Side-chain substitutions in a nanobody directed at a LuxR-type domain

The starting design was a nanobody (VHH) of 124 residues with no dependable modelled position on its target, an HTH LuxR-type domain-containing protein from Actinomycetes, possibly represented by one domain alone. All structures and binding outcomes described here were computed, and none was measured at the bench.

Target sequence: MRIGRPVTSTLTPRELEVAELIAEGLSNPQIAVRLLIAKRTVDAHVRNILAKGGLASRTQVAAWFAERTQWADA

Starting nanobody sequence: QVQLQESGGGLVQAGDSLRLSCAASGRTSSVYAMGWFRQAPGKEREFVAGILRISGSTHYADFVKGRFTISRDNVKNTVYLQMNSLKPEDTAVYYCAALTDRSGGSFNSPYAYWGQGTQVTVSS

In silico complex, binder last:
Amino acid sequence: MRIGRPVTSTLTPRELEVAELIAEGLSNPQIAVRLLIAKRTVDAHVRNILAKGGLASRTQVAAWFAERTQWADA
Amino acid sequence: QVQLQESGGGLVQAGDSLRLSCAASGRTSSVYAMGWFRQAPGKEREFVAGILRISGSTHYADFVKGRFTISRDNVKNTVYLQMNSLKPEDTAVYYCAALTDRSGGSFNSPYAYWGQGTQVTVSS
Repeated sequence: MRIGRPVTSTLTPRELEVAELIAEGLSNPQIAVRLLIAKRTVDAHVRNILAKGGLASRTQVAAWFAERTQWADA
Repeated sequence: QVQLQESGGGLVQAGDSLRLSCAASGRTSSVYAMGWFRQAPGKEREFVAGILRISGSTHYADFVKGRFTISRDNVKNTVYLQMNSLKPEDTAVYYCAALTDRSGGSFNSPYAYWGQGTQVTVSS
């Protein structure tokens, strides 16, 4: 795997909601139920989060979200 | 584009309780977390408690030790800090904070809005 480029895009509010629920350990079907949207829509949101963040996995999304909610940077 | 208004501070005796409120207004749809910080004179501002918008997961500083509880009302865009068993060392200005992504910013550019603060004074 080649080195990925940084992505400087802003997550949408819905993408942030999905990222939060990934960090809480929910699966895509569980997120779909929680947010009352289709699973395929959640799948697309996850793909967009990964692309925008230059991230390779849900585990990296969870780590990223936890880091950005460490209040020391406030 | 987010305004925060704290209320509920005051002077109380050790062992008393207080409830702080923080109402958010403006462009609150991008706010993904809200929380409380405090700053005593001559000390660095320190985290007290935080709550995530969607999951409702809460996080507390170690010094809280179960004495404080953060909660939210998403309809009113308001968070509360219930402070029980107050000690003189809890004396500080308490600030509400809201985390959002910066408008037009990068993927990794979180931004915090702050309230003006509310004084809590606990006498021995």

Residues were numbered sequentially along each chain, without an antibody numbering scheme. All substitutions were in the nanobody, and each mutant was compared with the parent, the best design up to that point.

The first mutant combined S30N and M34Y in CDR1 with I54V in CDR2; the original residues had no reliable contacts. Introducing these substitutions improved predicted binding, and the mutant became the parent. V54 lay against the target's E17, E20 and L21, with a backbone hydrogen bond to E20, while N30 and Y34 only brushed the target's P13 and W71, respectively. A compact nonpolar residue plausibly suited the leucine and glutamate stems, although its contribution was not isolated.

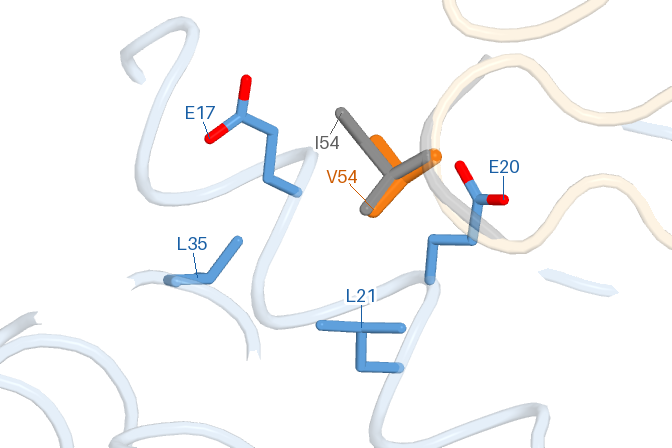
I54V near the target's E17, E20 and L21, with the old side chain in gray, the new one in orange and target residues in blue. Only one of the repeated predictions is pictured each time, with dashes for its possible hydrogen bonds; some don't hold up in repeat predictions, and the text doesn't count them.

Y34L in CDR1 was joined by L99S and N108F in CDR3. Y34 had grazed the target's W71, L99 had rested on its T69 and W71, and N108 had just reached its R68. For this mutant, predicted binding deteriorated sharply. No reliable pose remained, perhaps partly because serine offered little nonpolar surface to the tryptophan.

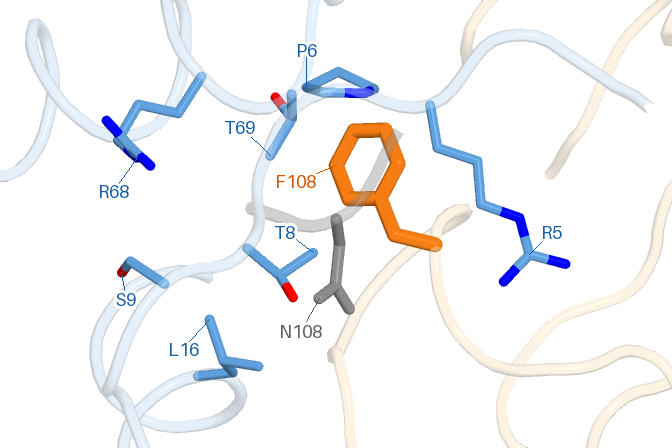
N108F with the target's S9, L16, R68 and T69.

The nanobody was next altered by S55R in CDR2 and F107Q in CDR3. S55 had hydrogen-bonded to the target's E20 and touched E24, while F107 had nestled among its L11, K52, G53 and W64. The modelled grip was greatly loosened, and placement became uncertain. Glutamine probably replaced the phenyl ring poorly, and nearby glutamates were not enough for the added arginine to rescue the mutant.

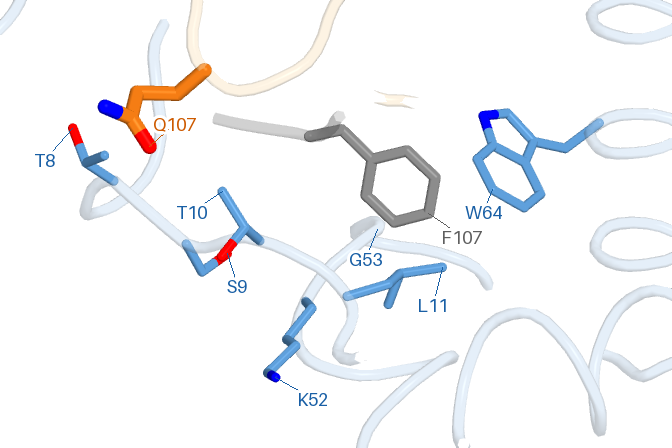
F107Q overlaid on the parent's pose, near the target's L11, K52, G53 and W64.

G35H in CDR1 came with L99F and S106K in CDR3. G35 had skimmed the target's W71, L99 had met its T69 and W71, and S106 had lightly touched its P6 and S9. Introducing the three brought a decline in predicted binding, without a settled pose. Each added bulk, so crowding was possible, but the contacts did not identify where.

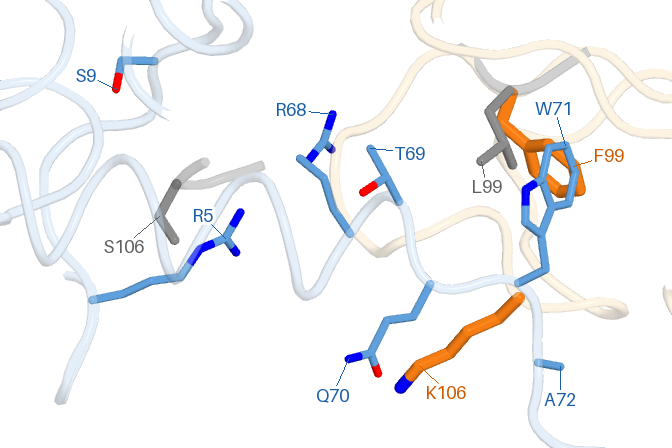
L99F and S106K overlaid on the parent's pose, with the target's S9, T69 and W71.

Another mutant carried N30Q and Y32W in CDR1, L52E in CDR2 and G104R in CDR3. N30 had been marginal at the target's P13, and G104 had no consistent partner. Y32 had lain against the target's F65, R68 and T69, hydrogen-bonding to the R68 backbone, and L52 against its E20 and F65. Binding was expected to deteriorate severely, and no pose could be trusted. A new carboxylate beside the target's E20 and F65 was one likely liability.

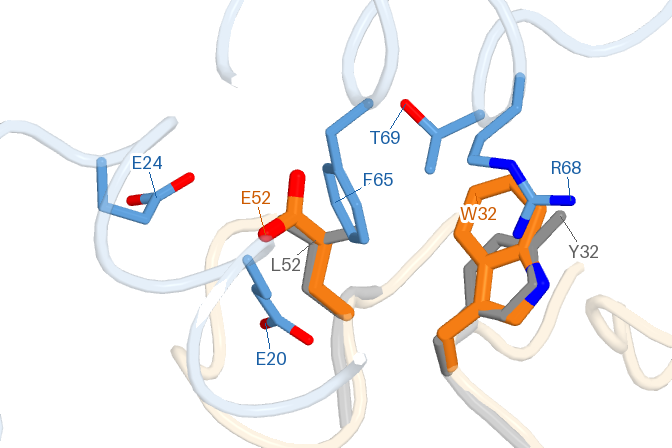
Y32W and L52E overlaid on the parent's pose, beside the target's E20, F65 and R68.

Y32W was then combined with R53F in CDR2, L99I and F107L. This altered the residues facing the target's F65 and R68 (Y32), W71 (L99) and W64 (F107), and the arginine that formed a salt bridge with its E17. The predicted hold was much weakened, leaving no defined interface. All the replacements were hydrophobic, suggesting that hydrophobicity could not stand in for shape and charge pairing.

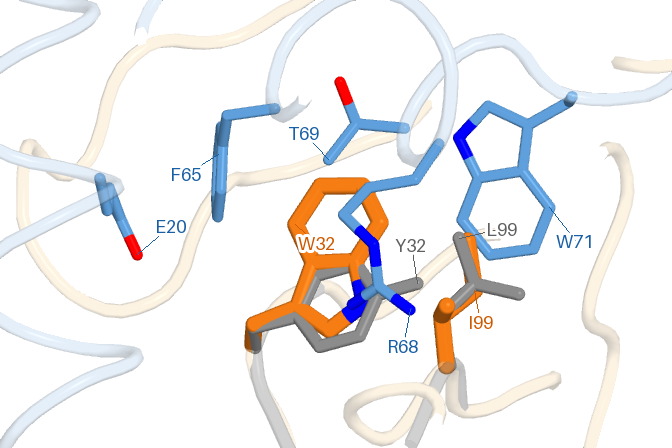
Y32W and L99I overlaid on the parent's pose, with the target's F65, R68, T69 and W71.

L52W replaced the leucine against the target's E20 and F65, and D101G in CDR3 removed an aspartate paired with its R68. Together they produced a steep fall in computed binding and an unresolved pose. The indole may have been too large, or glycine may have left the loop too flexible.

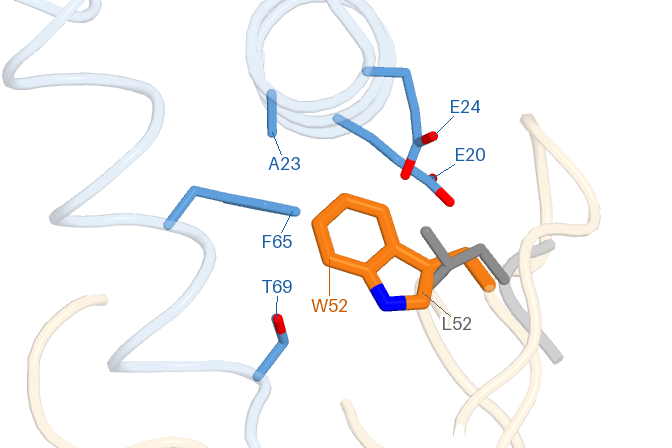
L52W near the target's E20, E24, F65 and T69.

R53M and S55Y in CDR2 accompanied S109I in CDR3. R53 and S55 had bonded to the target's E17 and E20, respectively, whereas S109 had no regular contact. For this mutant, modelled binding worsened greatly, with no credible placement. Methionine could not form the salt bridge, and tyrosine probably held its hydroxyl too far out to mimic serine.

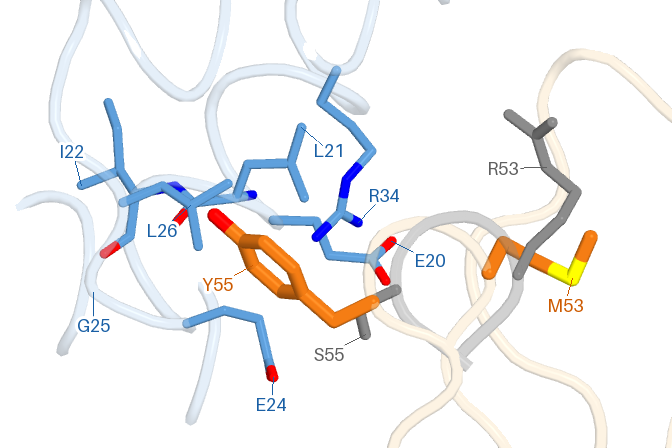
S55Y and R53M overlaid on the parent's pose, near the target's E20, L21 and E24.

The nanobody was altered by G50A in CDR2 and G104L in CDR3, at glycines that had not consistently touched the target. Its predicted grip was greatly loosened, and the pose became indeterminate. Lost contacts could not explain this, although either glycine might have permitted a tight fit or an unusual backbone conformation.

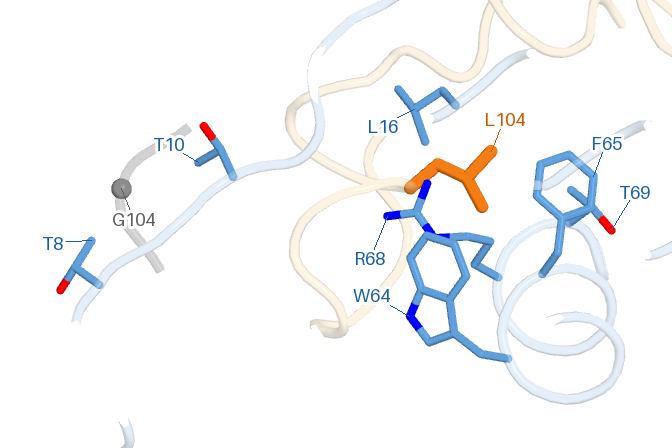
G104L overlaid on the parent's pose, with the target's T10, L16, W64 and R68.

Y34V, S55K, L99W and N108H were tested together. Y34 and L99 had met the target's W71, S55 its E20 and E24, and N108 the edge of its R68. Introducing them caused a large decline in predicted binding, and no firm pose emerged. Lysine, like arginine, may have been too long for the serine's site, though the other substitutions confounded that reading.

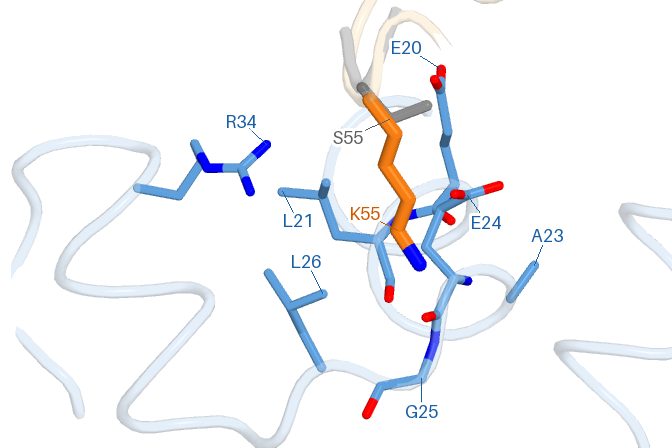
S55K overlaid on the parent's pose, beside the target's E20, L21 and E24.

V54N changed the valine against the target's E17, E20 and L21, while S106A changed the serine that grazed its P6 and S9. For this pair, binding was predicted to deteriorate substantially, with no dependable orientation. The polar amide was probably a poor partner for the target's L21, although loss of the serine hydroxyl could also have mattered.

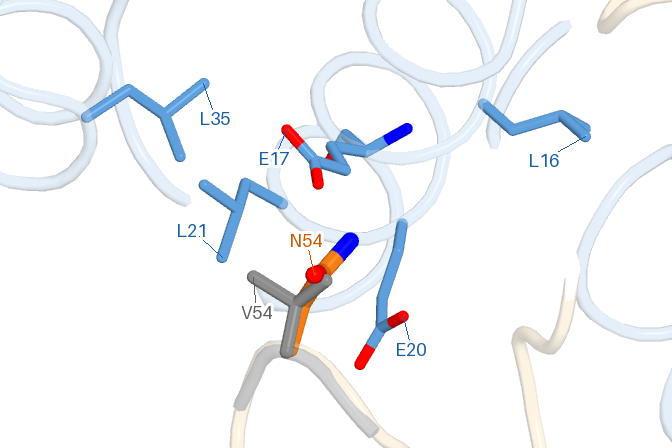
V54N overlaid on the parent's pose, among the target's E17, E20 and L21.

CDR2 was altered by G50L, V54H and S57R. G50 had lacked a steady partner, V54 had sat by the target's L21 and neighbouring glutamates, and S57 had hydrogen-bonded to its E24. The computed grip slackened greatly, and the mutant could not be reliably placed. Three larger side chains may have overfilled a closely fitting loop.

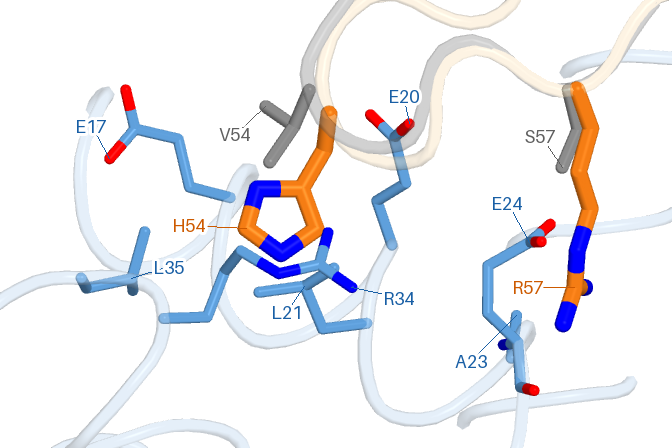
V54H and S57R overlaid on the parent's pose, with the target's E17, E20, L21 and E24.

R53N and F107L changed the partner of the target's E17 and the ring lying between its L11 and W64. Introducing both lowered predicted binding and left the pose uncertain. Asparagine lacked arginine's charge and reach, and leucine lacked the flat aromatic face, so either could have been responsible.

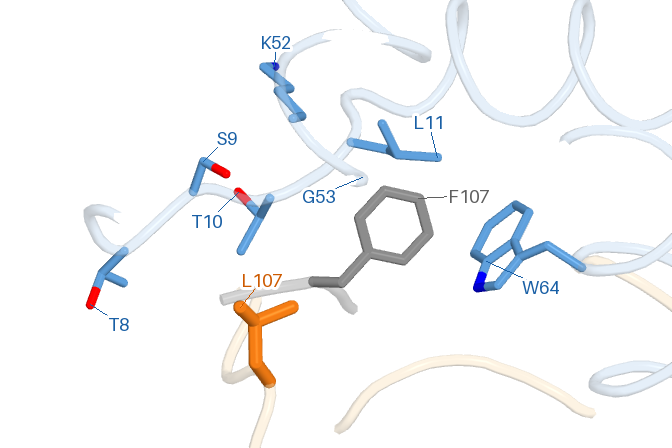
F107L overlaid on the parent's pose, near the target's L11, K52, G53 and W64.

Y32N and S55P were combined with G105S and S106N in CDR3. Y32 had engaged the target's F65, R68 and T69, S55 its E20 and E24, and the CDR3 pair had skirted its P6, S9 and T10. For this mutant, expected binding fell steeply, without a consistent pose. Asparagine gave up the aromatic surface, and proline had neither a hydroxyl nor a backbone NH to offer the target's E20.

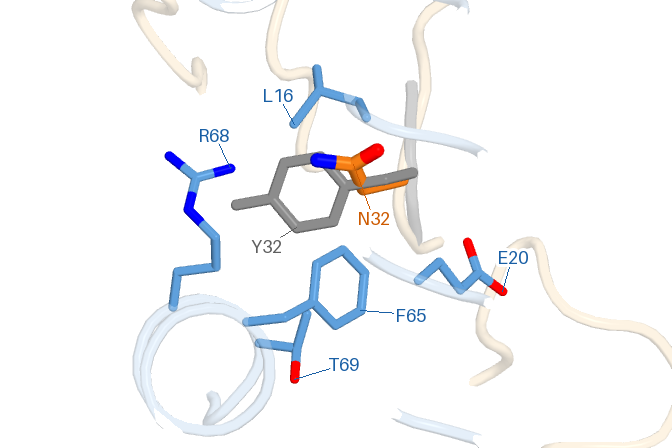
Y32N overlaid on the parent's pose, with the target's L16, F65, R68 and T69.

CDR3 was altered by D101I, N108S and Y111P. D101 had formed a salt bridge with the target's R68, N108 had brushed that arginine, and Y111 had no persistent contact. The modelled hold was severely weakened, and no interface could be assigned. Branched isoleucine or the proline at 111 may have distorted the loop, an effect inseparable here from loss of the charge.

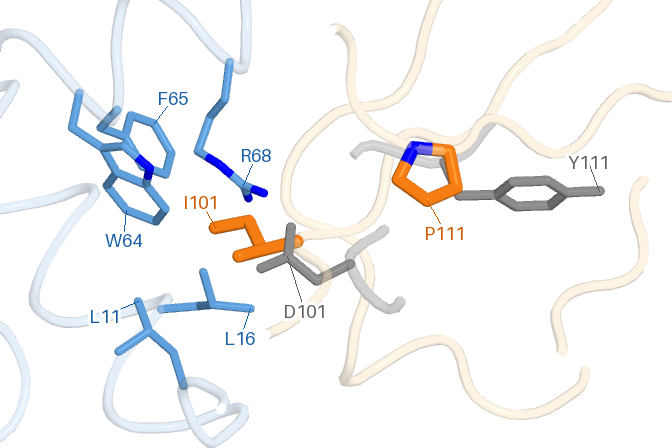
D101I and Y111P overlaid on the parent's pose, near the target's L16, W64 and R68.

Y32S, R53V and S55W replaced residues that had engaged the target's F65 and R68, its E17, and its E20 and E24, respectively. Introducing them led to a large predicted loss of binding, with no secure placement. Removing a ring and a charge while enlarging a small hydrogen-bonding residue probably disturbed several parts of the interface at once.

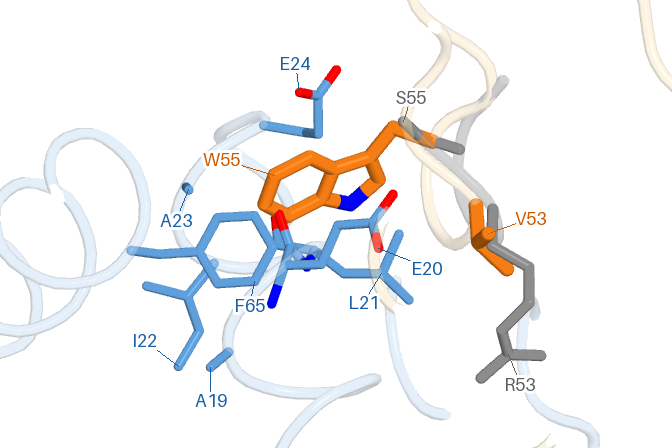
S55W and R53V overlaid on the parent's pose, beside the target's E20, L21 and E24.

L99Y and A112I both lay in CDR3, where L99 had rested on the target's T69 and W71 and A112 had made no steady contact. For this mutant, predicted binding improved, and it became the parent. Y99 lay against the target's W71, and I112 just reached its A74. The nanobody's H59 also met W71, while its A97 withdrew. Tyrosine may have suited this partly polar edge by combining a ring with a hydroxyl, but the earlier phenylalanine and tryptophan had come with other substitutions, preventing a clean comparison.

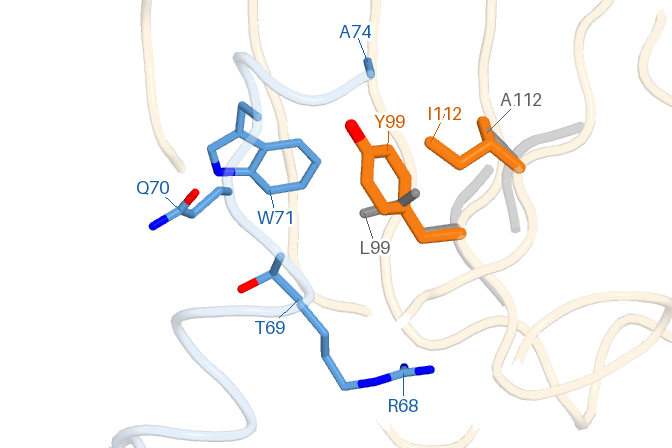
L99Y and A112I with the target's T69, W71 and A74.

This parent was altered by S29N, A33G and G35A in CDR1 and D101P in CDR3. S29 had grazed the target's P13, A33 had lain against its W71, and G35 had skimmed the same ring. D101 had touched the target's L16, hydrogen-bonded to its L11 backbone and paired with its R68. The predicted grip was greatly tightened, and the mutant became the parent.

N29 now rested on the target's P13 and A35 on its W71, while G33 only brushed T69 and W71, and P101 only L16. The nanobody's S106 gained a backbone-to-backbone hydrogen bond with the target's S9 and contact with T10. Y32 gained the target's W64 but lost T69, and both Y32 and F107 lost hydrogen bonds to R68. The salt bridge from position 101 was thus dispensable in this combination. Proline may have shaped CDR3 as glycine and isoleucine could not, and alanine may have fitted at 35 where histidine was too large, but neither effect was isolated.

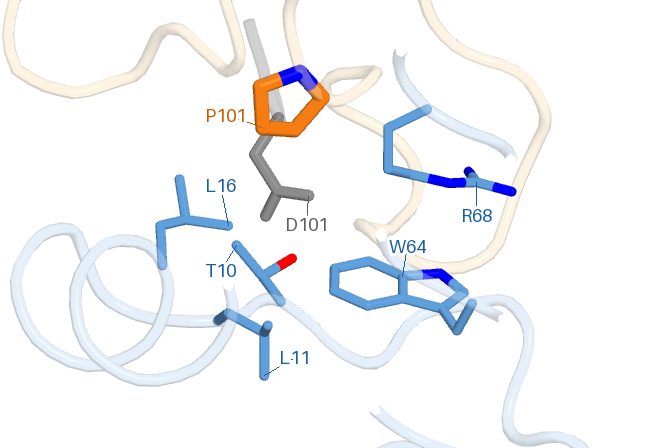
D101P near the target's L11, L16, W64 and R68.

G50N and L52S in CDR2 were combined with N108F and S109T in CDR3. G50 had brushed the target's W71, and L52 had spanned its E20, F65, T69 and W71. N108 had made a backbone hydrogen bond to the target's R68, which S109 lightly touched. Introducing these substitutions caused a sharp decline in predicted binding, and no convincing pose survived. Serine probably left a gap between the target's aromatic residues, although the other changes may have contributed.

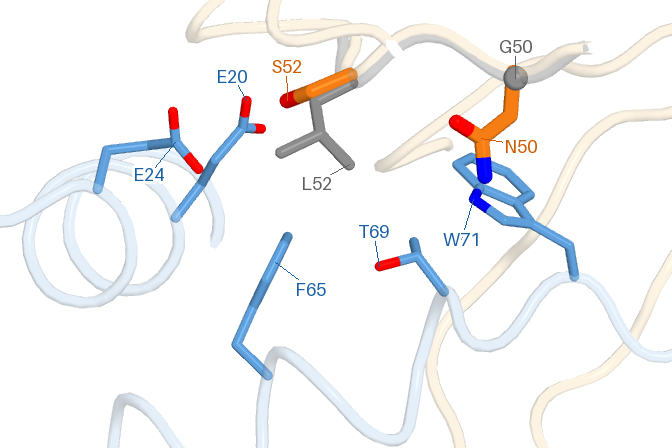
L52S and G50N overlaid on the parent's pose, with the target's E20, F65, T69 and W71.

The best design therefore carried S29N, S30N, A33G, M34Y, G35A, I54V, L99Y, D101P and A112I. Its predicted binding far exceeded that of the starting design, and its interface was modelled with confidence.

Final nanobody sequence: QVQLQESGGGLVQAGDSLRLSCAASGRTNNVYGYAWFRQAPGKEREFVAGILRVSGSTHYADFVKGRFTISRDNVKNTVYLQMNSLKPEDTAVYYCAAYTPRSGGSFNSPYIYWGQGTQVTVSS

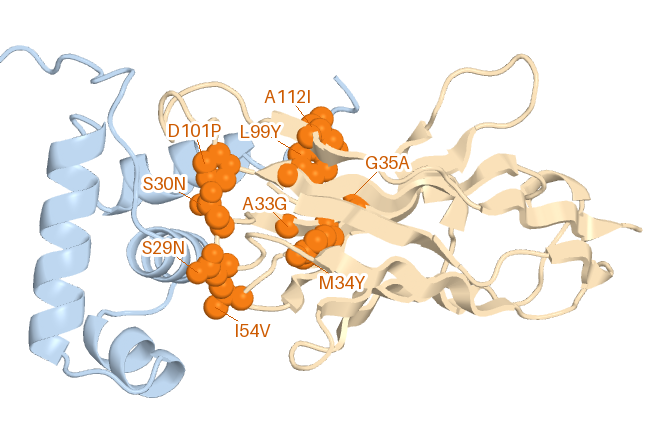
The final complex, with the target in pale blue, the nanobody in pale orange and side chains that differ from the start as orange spheres.

Since no substitution was tested alone, the preferences of individual positions remained inferences. Along the target's acidic helix, the predictions favored a precisely sized CDR2: positively charged R53 for E17, compact nonpolar V54 against L21, and small hydroxyl-bearing S55 and S57 for E20 and E24. On the neighbouring hydrophobic surface they favored aromatic Y32 against the target's L16, W64, F65 and R68, aromatic F107 by its L11 and W64, and medium-sized aliphatic L52 between its F65 and W71.

The target's W71 was enclosed by the nanobody's small A35 and the rings of F47, H59 and Y99. Beyond it, the target's D73 formed a salt bridge with framework R45 and met F37, I112 and W114 of the nanobody. N29 covered the target's P13, and backbone hydrogen bonds from S106 and N108 held its S9 and R68, with proline favored at 101 in the same loop. The predictions argued against long or bulky residues at 55, even positively charged ones, polar residues at 52 and 54, loss of the charge at 53, changes to the rings at 32 and 107, and added side chains at glycines 50 and 104.